# Side-chain changes in a minibinder against a bacterial HTH domain protein

The target is a bacterial DNA binding HTH domain-containing protein.

Target sequence: MNGTSEPATGTIRTAKELEELERNNILRALDAAKWKVSGEHGAAKLLGLNASTLSSRMKALKIHKPPAR

Starting binder sequence: SERALIRALRGILYRLENRPLSDAERNRLMARAIRIAERIHRRRRRRRGHYTEEDDELDDYIDIMKELLQNAGDPEAREVFVDILKEFIAYVEQ

Predicted structure:
């Protein structure tokens, strides 16, 4: 299951577990998009989010673009 | 010059953060900031002559600011715009 938890559907998760699920899912989308956020081939499109929404979630989750090389 | 463009962005940032603005005034300043950011991007791309990861970074900032301007009636979107503009300025000055 790409970027999802192993627990069965319907299991109650802690806030921390939900945050980790979101973090891992976003990281997978960013890797697939080579860290491009916006545009037709960006991570936001892969996640079904507006680019501004993804940017805000990255900041909240302390996910930072790696520096060029 | 790029310094002049960055100074103009800082002036816009100051006004957005420190003055009560009508919706029309705010939207004009946000749109102007986007146009200035686009000029910085075009100047840098022309100097390099080829696409790099910097272009991806600058495209992302500009696209996000454009999305936030489309939703500028939302106070949260206005706050996020200010944050993204600060990050853009920091990125181009490094």
């Amino acid at each position: 299951m790409n970027g999802t938890s192993e627990p069965a559907t319907g299991t109650i998760r802690t806030a921390k577990e939900l945050e980790e699920l979101e973090r891992n899912n976003i990281l997978r989308a960013l890797d697939a998009a080579k860290w491009k956020v916006s545009g037709e081939h960006g991570a936001a499109k892969l996640l079904g989010l507006n680019a501004s929404t993804l940017s805000s979630r990255m900041k909240a989750l302390k996910i930072h673009k790696p520096p060029a090389r | 010059s790029e310094r002049a463009l960055i100074r103009a962005l800082r002036g816009i940032l100051y006004r957005l953060e420190n003055r009560p603005l009508s919706d029309a005034e705010r939207n004009r300043l946000m749109a102007r900031a986007i146009r200035i950011a686009e000029r910085i991007h075009r100047r840098r791309r022309r100097r390099r002559g080829h696409y790099t990861e910097e272009d991806d970074e600058l495209d992302d900032y500009i696209d996000i600011m454009k999305e936030l301007l489309q939703n500028a009636g939302d106070p949260e979107a206005r706050e996020v715009f200010v944050d993204i503009l600060k990050e853009f300025i920091a990125y181009v000055e490094q």

All structures and binding effects described here are computed, not measured.

## Candidate 1: D59E/Q70A

Once D59E/Q70A is introduced, the binder is predicted to hold the target more tightly. On binder helix 3, D59 only grazes target K36 and S38, whereas E59 forms a salt bridge with K36. Binder position 70 has no stable contact before or after. The longer reach of glutamate is the likely explanation, although neither change is tested alone. Both enter the working design.

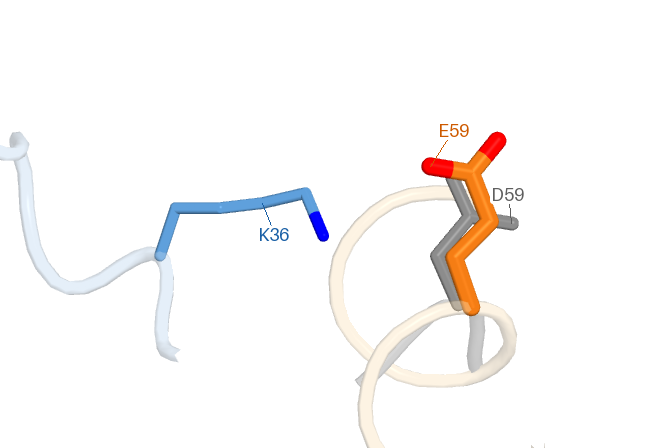
D59E beside target K36, with the old side chain in gray, the new one in orange and the target residue in blue. Each close-up shows one of several predicted models, with close polar atoms joined by dashes; a bond that most other predictions lack is treated as absent in the text.

## Candidate 2: I84K

The change I84K helps predicted binding. On binder helix 4, isoleucine lies at the fringe of target S55 and K59, while lysine makes a hydrogen bond to S55. A long side chain with a polar tip appears to suit this serine better than a hydrocarbon does. I84K is carried forward.

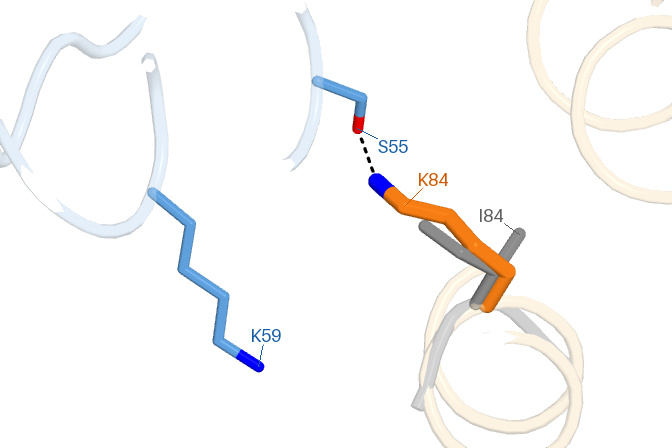
I84K with target S55 and K59.

## Candidate 3: D56Q/D60K

Against the target, D56Q/D60K makes for a far worse binder in the prediction. On helix 3 of the working design, D56 rests against target K36. Binder D60 forms a salt bridge with that lysine and hydrogen bonds to the target's V37 and S38 backbone and S38 side chain. The candidate cannot be placed reliably on the target. Reversing the charge at position 60 probably dismantles this network, though D56Q may contribute. Neither change is kept.

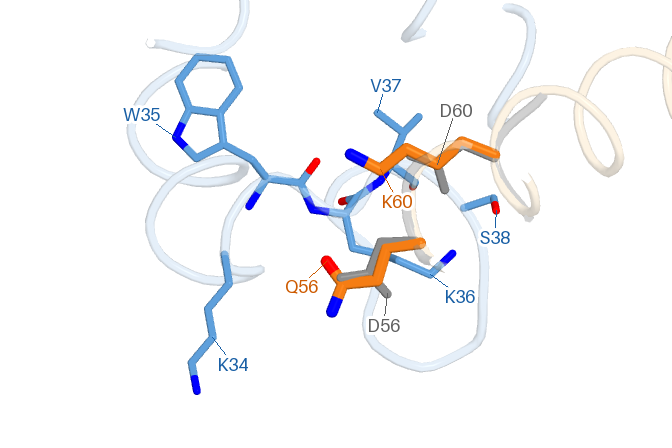
D56Q/D60K overlaid on the earlier pose, near target K36, V37 and S38.

## Candidate 4: E59M/I64V

Incorporating E59M/I64V is expected to reduce affinity sharply. Uncharged methionine gives up the salt bridge to target K36. Binder I64, on helix 3, sits against target A51 and S52, but the smaller valine meets V37 instead. The binder moves, separating its D56 from target K36 and its D63 from target S38. New packing, including binder V80 against target S55, apparently does not compensate. Either change could be responsible, and both are dropped.

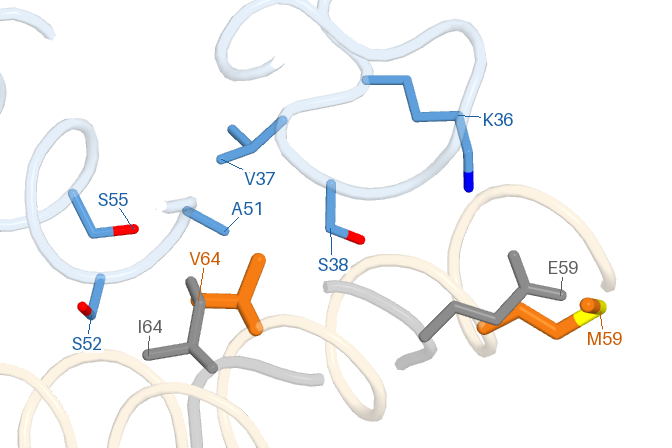
E59M/I64V with target K36, V37, A51 and S52.

## Candidate 5: I64M/E67Y

With I64M/E67Y swapped in, the binder ends up much weaker in the model. In the working design, I64 and its helix 3 neighbor E67 both lie against target A51 and S52, and E67 hydrogen-bonds to their backbone and the S52 hydroxyl. No dependable bound arrangement emerges for the candidate. A bulky tyrosine is unlikely to reproduce the bonds of a carboxylate, but this pair does not separate the two changes. The working design stands.

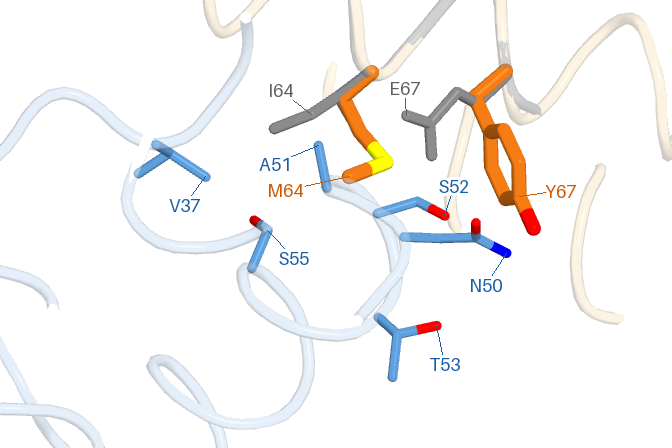
I64M/E67Y overlaid on the earlier pose, near target V37, A51 and S52.

## Candidate 6: I64M

Once I64M is made alone, the modelled binder holds the target far more loosely. Methionine still touches target A51 but trades S52 for V37, and the binder repositions. Binder E59 loses its salt bridge to target K36, and binder D60 its bond to the target V37 backbone, although new salt bridges form elsewhere. Since both side chains are hydrophobic, the shape of isoleucine seems to matter for seating the helix. I64 stays.

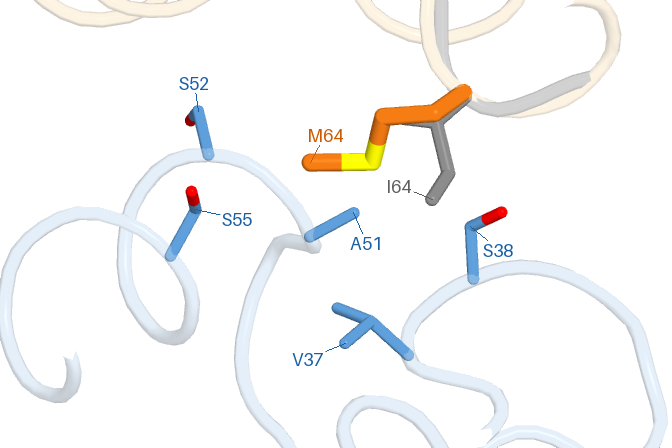
I64M with target V37, A51 and S52, the old binder overlaid on the candidate's pose.

## Candidate 7: E53I/E87H

The pair E53I/E87H hurts predicted binding severely. On binder helix 4, E87 forms a salt bridge with target K59, while histidine finds no lasting partner. Position 53, on binder helix 3, only brushes target K65 as either residue. Removing two negative charges near target lysines plausibly explains the loss, but the share of each is unknown. Both changes are discarded.

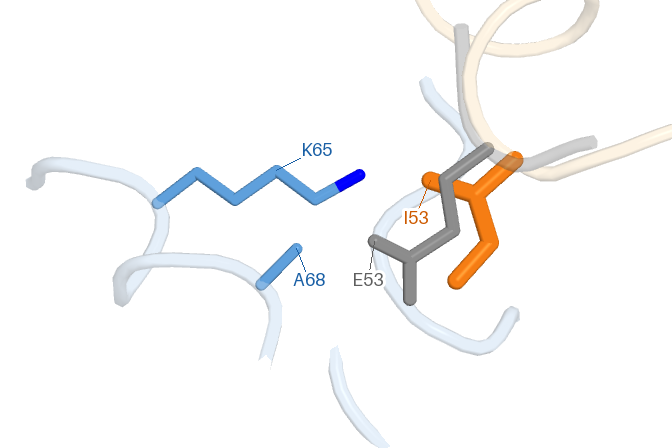
E53I with target K65 and A68.

## Candidate 8: D56W/I64L

Against the target, D56W/I64L yields a much poorer predicted binder. Tryptophan lies against target K34 where aspartate met K36, and leucine leaves target A51 and S52 for S38. In the displaced complex, binder E59 loses its salt bridge to target K36, and binder D60 and D63 lose hydrogen bonds to target S38, though other polar contacts appear. This fits a shape requirement at position 64, but the bulk of tryptophan could also move the helix. The pair is set aside.

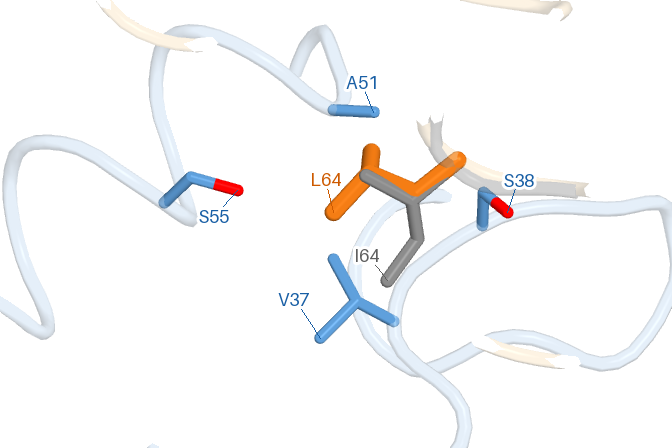
I64L with target V37, S38 and A51, the old binder overlaid on the candidate's pose.

## Candidate 9: E57D/V80N

Incorporating E57D/V80N is predicted to boost affinity. On binder helix 3, the shorter D57 preserves the salt bridge to target K65. On helix 4, N80 skims target S56 just as valine does. The new contacts arise elsewhere: binder E53 also pairs with target K65, and binder I64 extends its packing to target S55. The helix may settle more snugly, although the gain cannot be assigned to either change. Both join the working design.

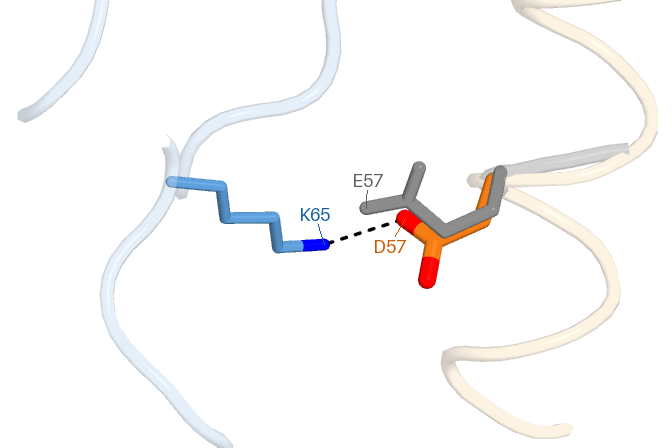
E57D with target K65.

## Candidate 10: D60Y/E87Q

Swapping in D60Y/E87Q leaves a far weaker binder by prediction. The candidate has no well-defined position on the target. Binder E87 no longer makes a stable contact in the working design, so suspicion falls on D60Y. An aromatic ring can neither form the salt bridge to target K36 nor easily fit where aspartate bonds to V37 and S38. Neither change is retained.

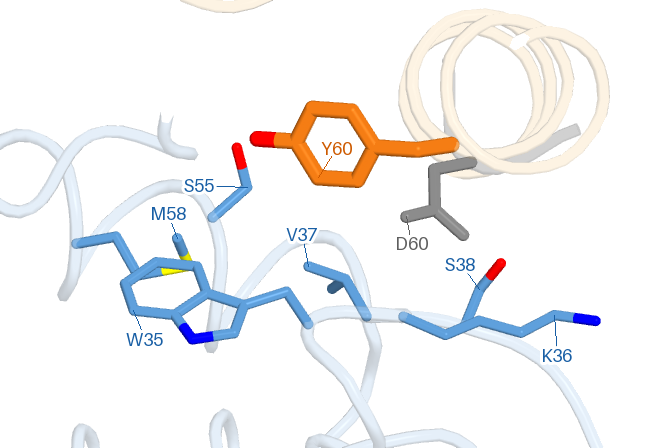
D60Y with target K36, V37, S38 and M58.

## Candidate 11: D60Y/E87A

Once D60Y/E87A is in place, the binder is computed to bind far more loosely. Its placement is again uncertain. The result is similar whether binder position 87 carries glutamine or alanine, which supports the inference that losing the D60 bonds to target K36, V37 and S38 does the damage. D60Y is not tested alone, however. The working design is unchanged.

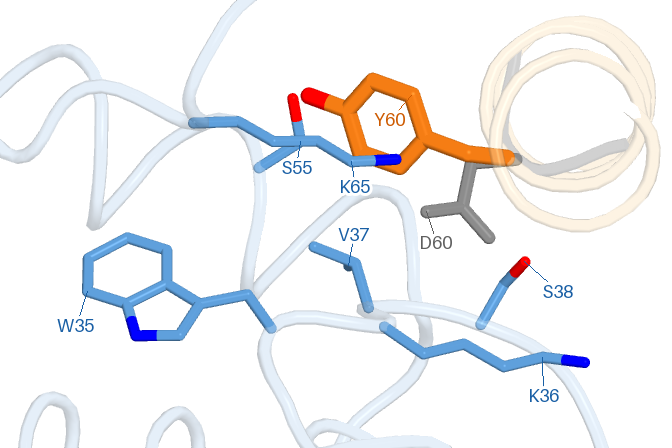
D60Y with target K36, V37, S38 and K65.

## Candidate 12: E53D

The change E53D makes little difference to predicted binding. Binder E53 lies against target K65 and forms a salt bridge with it, while the shorter aspartate makes no persistent contact. That bridge appears dispensable, perhaps because binder D57 already engages the lysine and the local negative charge is preserved. The working design keeps E53.

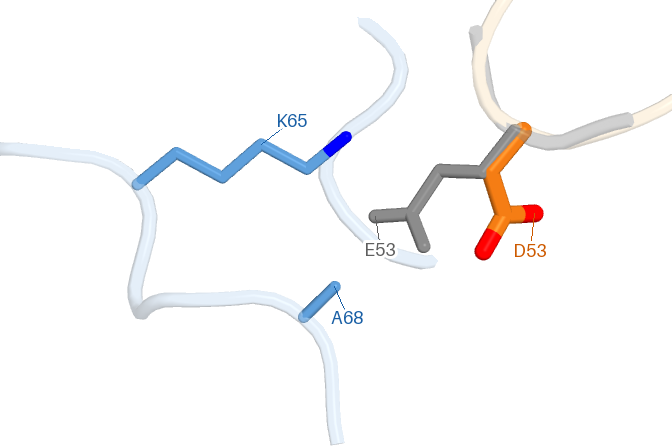
E53D with target K65 and A68.

## Candidate 13: E59R

Against the target, E59R makes for a worse binder in the model. The glutamate that pairs with target K36 gives way to a positive side chain close to the same lysine. Attraction presumably turns into repulsion, so this single change supports a preference for an acid at binder position 59. E59 is retained.

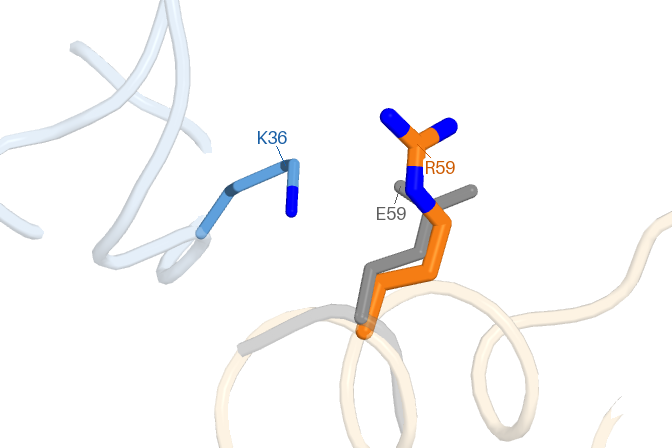
E59R with target K36.

## Candidate 14: I64M/E67D

Incorporating I64M/E67D greatly lowers the expected affinity. Binder D67 still bonds to the backbone of target A51 and S52, but loses the S52 side-chain bond and the packing against A51. Binder M64 again exchanges target S52 for V37. Because I64M alone is very costly in an earlier working design, the effect of shortening E67 remains unresolved. Both changes are rejected.

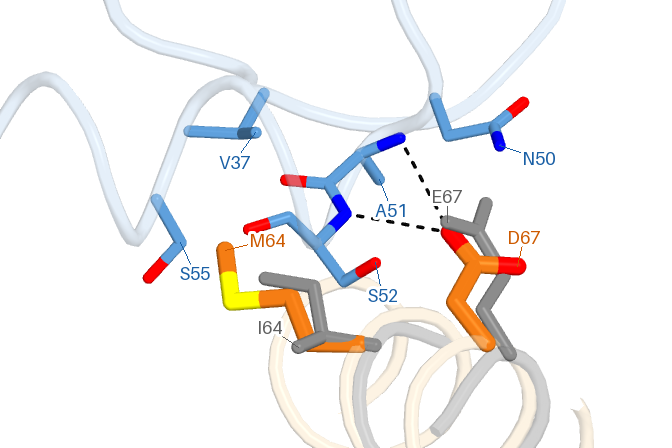
I64M/E67D with target V37, A51, S52 and S55.

## Candidate 15: D56N/E67K

With D56N/E67K swapped in, predicted binding ends up much weaker. No reliable complex is obtained. Lysine cannot accept the hydrogen bonds that binder E67 receives from target A51 and S52, and D56N removes a negative charge beside target K36. Both effects may contribute, and neither change is carried forward.

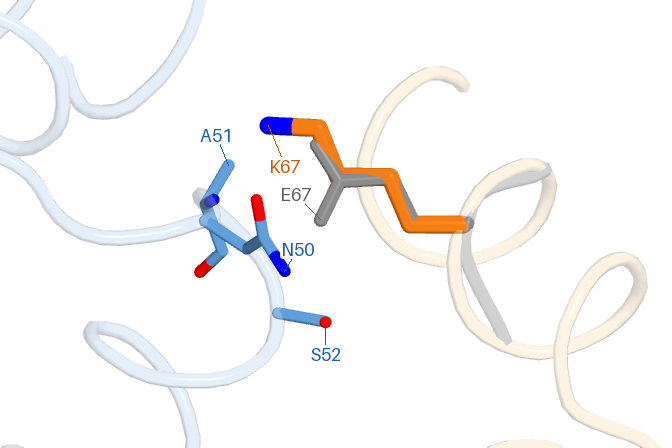
E67K overlaid on the earlier pose, near target N50, A51 and S52.

## Candidate 16: E67L

Once E67L is introduced, the binder is predicted to grip the target far less tightly. Leucine could in principle pack against target A51 and S52, but its side chain cannot hydrogen-bond to them, and the binder finds no convincing position. These target residues lie at the start of a helix, where exposed backbone NH groups commonly favor a carboxylate. The polar bonds of binder E67 therefore seem essential, and the glutamate stays.

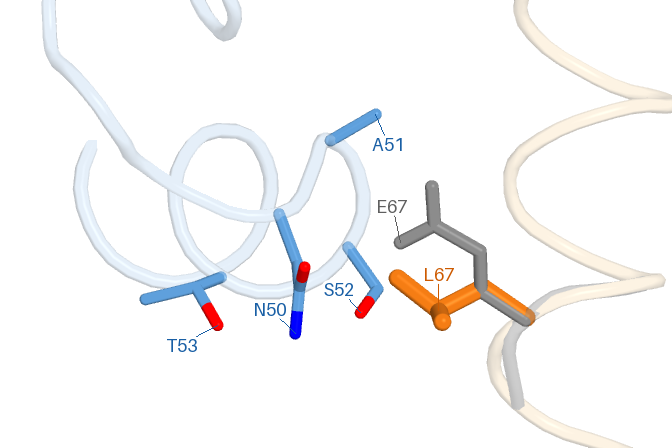
E67L overlaid on the earlier pose, near target N50, A51, S52 and T53.

## Final design

The best design is candidate 9, which carries E57D/D59E/Q70A/V80N/I84K relative to the start. It is predicted to bind far better than the starting binder, and its interface is modelled with confidence.

Final sequence: SERALIRALRGILYRLENRPLSDAERNRLMARAIRIAERIHRRRRRRRGHYTEEDDDLEDYIDIMKELLANAGDPEARENFVDKLKEFIAYVEQ

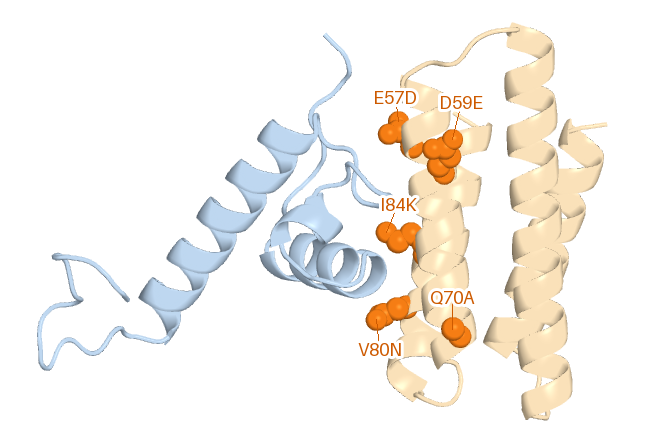
The final complex, with the target in pale blue, the binder in pale orange and side chains that differ from the start as orange spheres.

## What the target wants from a binder

The predictions favor an acidic face on binder helix 3, built around D60, I64 and E67. Position 60 suits an aspartate that pairs with target K36 and bonds to V37 and S38. Position 64 suits isoleucine, fitted against target A51, S52 and S55. Position 67 suits a glutamate that accepts hydrogen bonds from target A51 and S52.

Around this core, the favored design places E59 and D56 at target K36, D63 at target S38, L68 at target S52 and D57 at target K65. Either acid serves at binder position 53. On binder helix 4, K84 offers a hydrogen bond to target S55, and an acid pairs with target K59 (E87 at the start, D83 in the final design).

The predictions disfavor positive charge facing target K36 and the loss of a carboxylate at binder position 60 or 67. Even conservative replacements of binder I64 look risky: methionine is harmful alone, and valine and leucine each accompany a large predicted loss when paired with another change.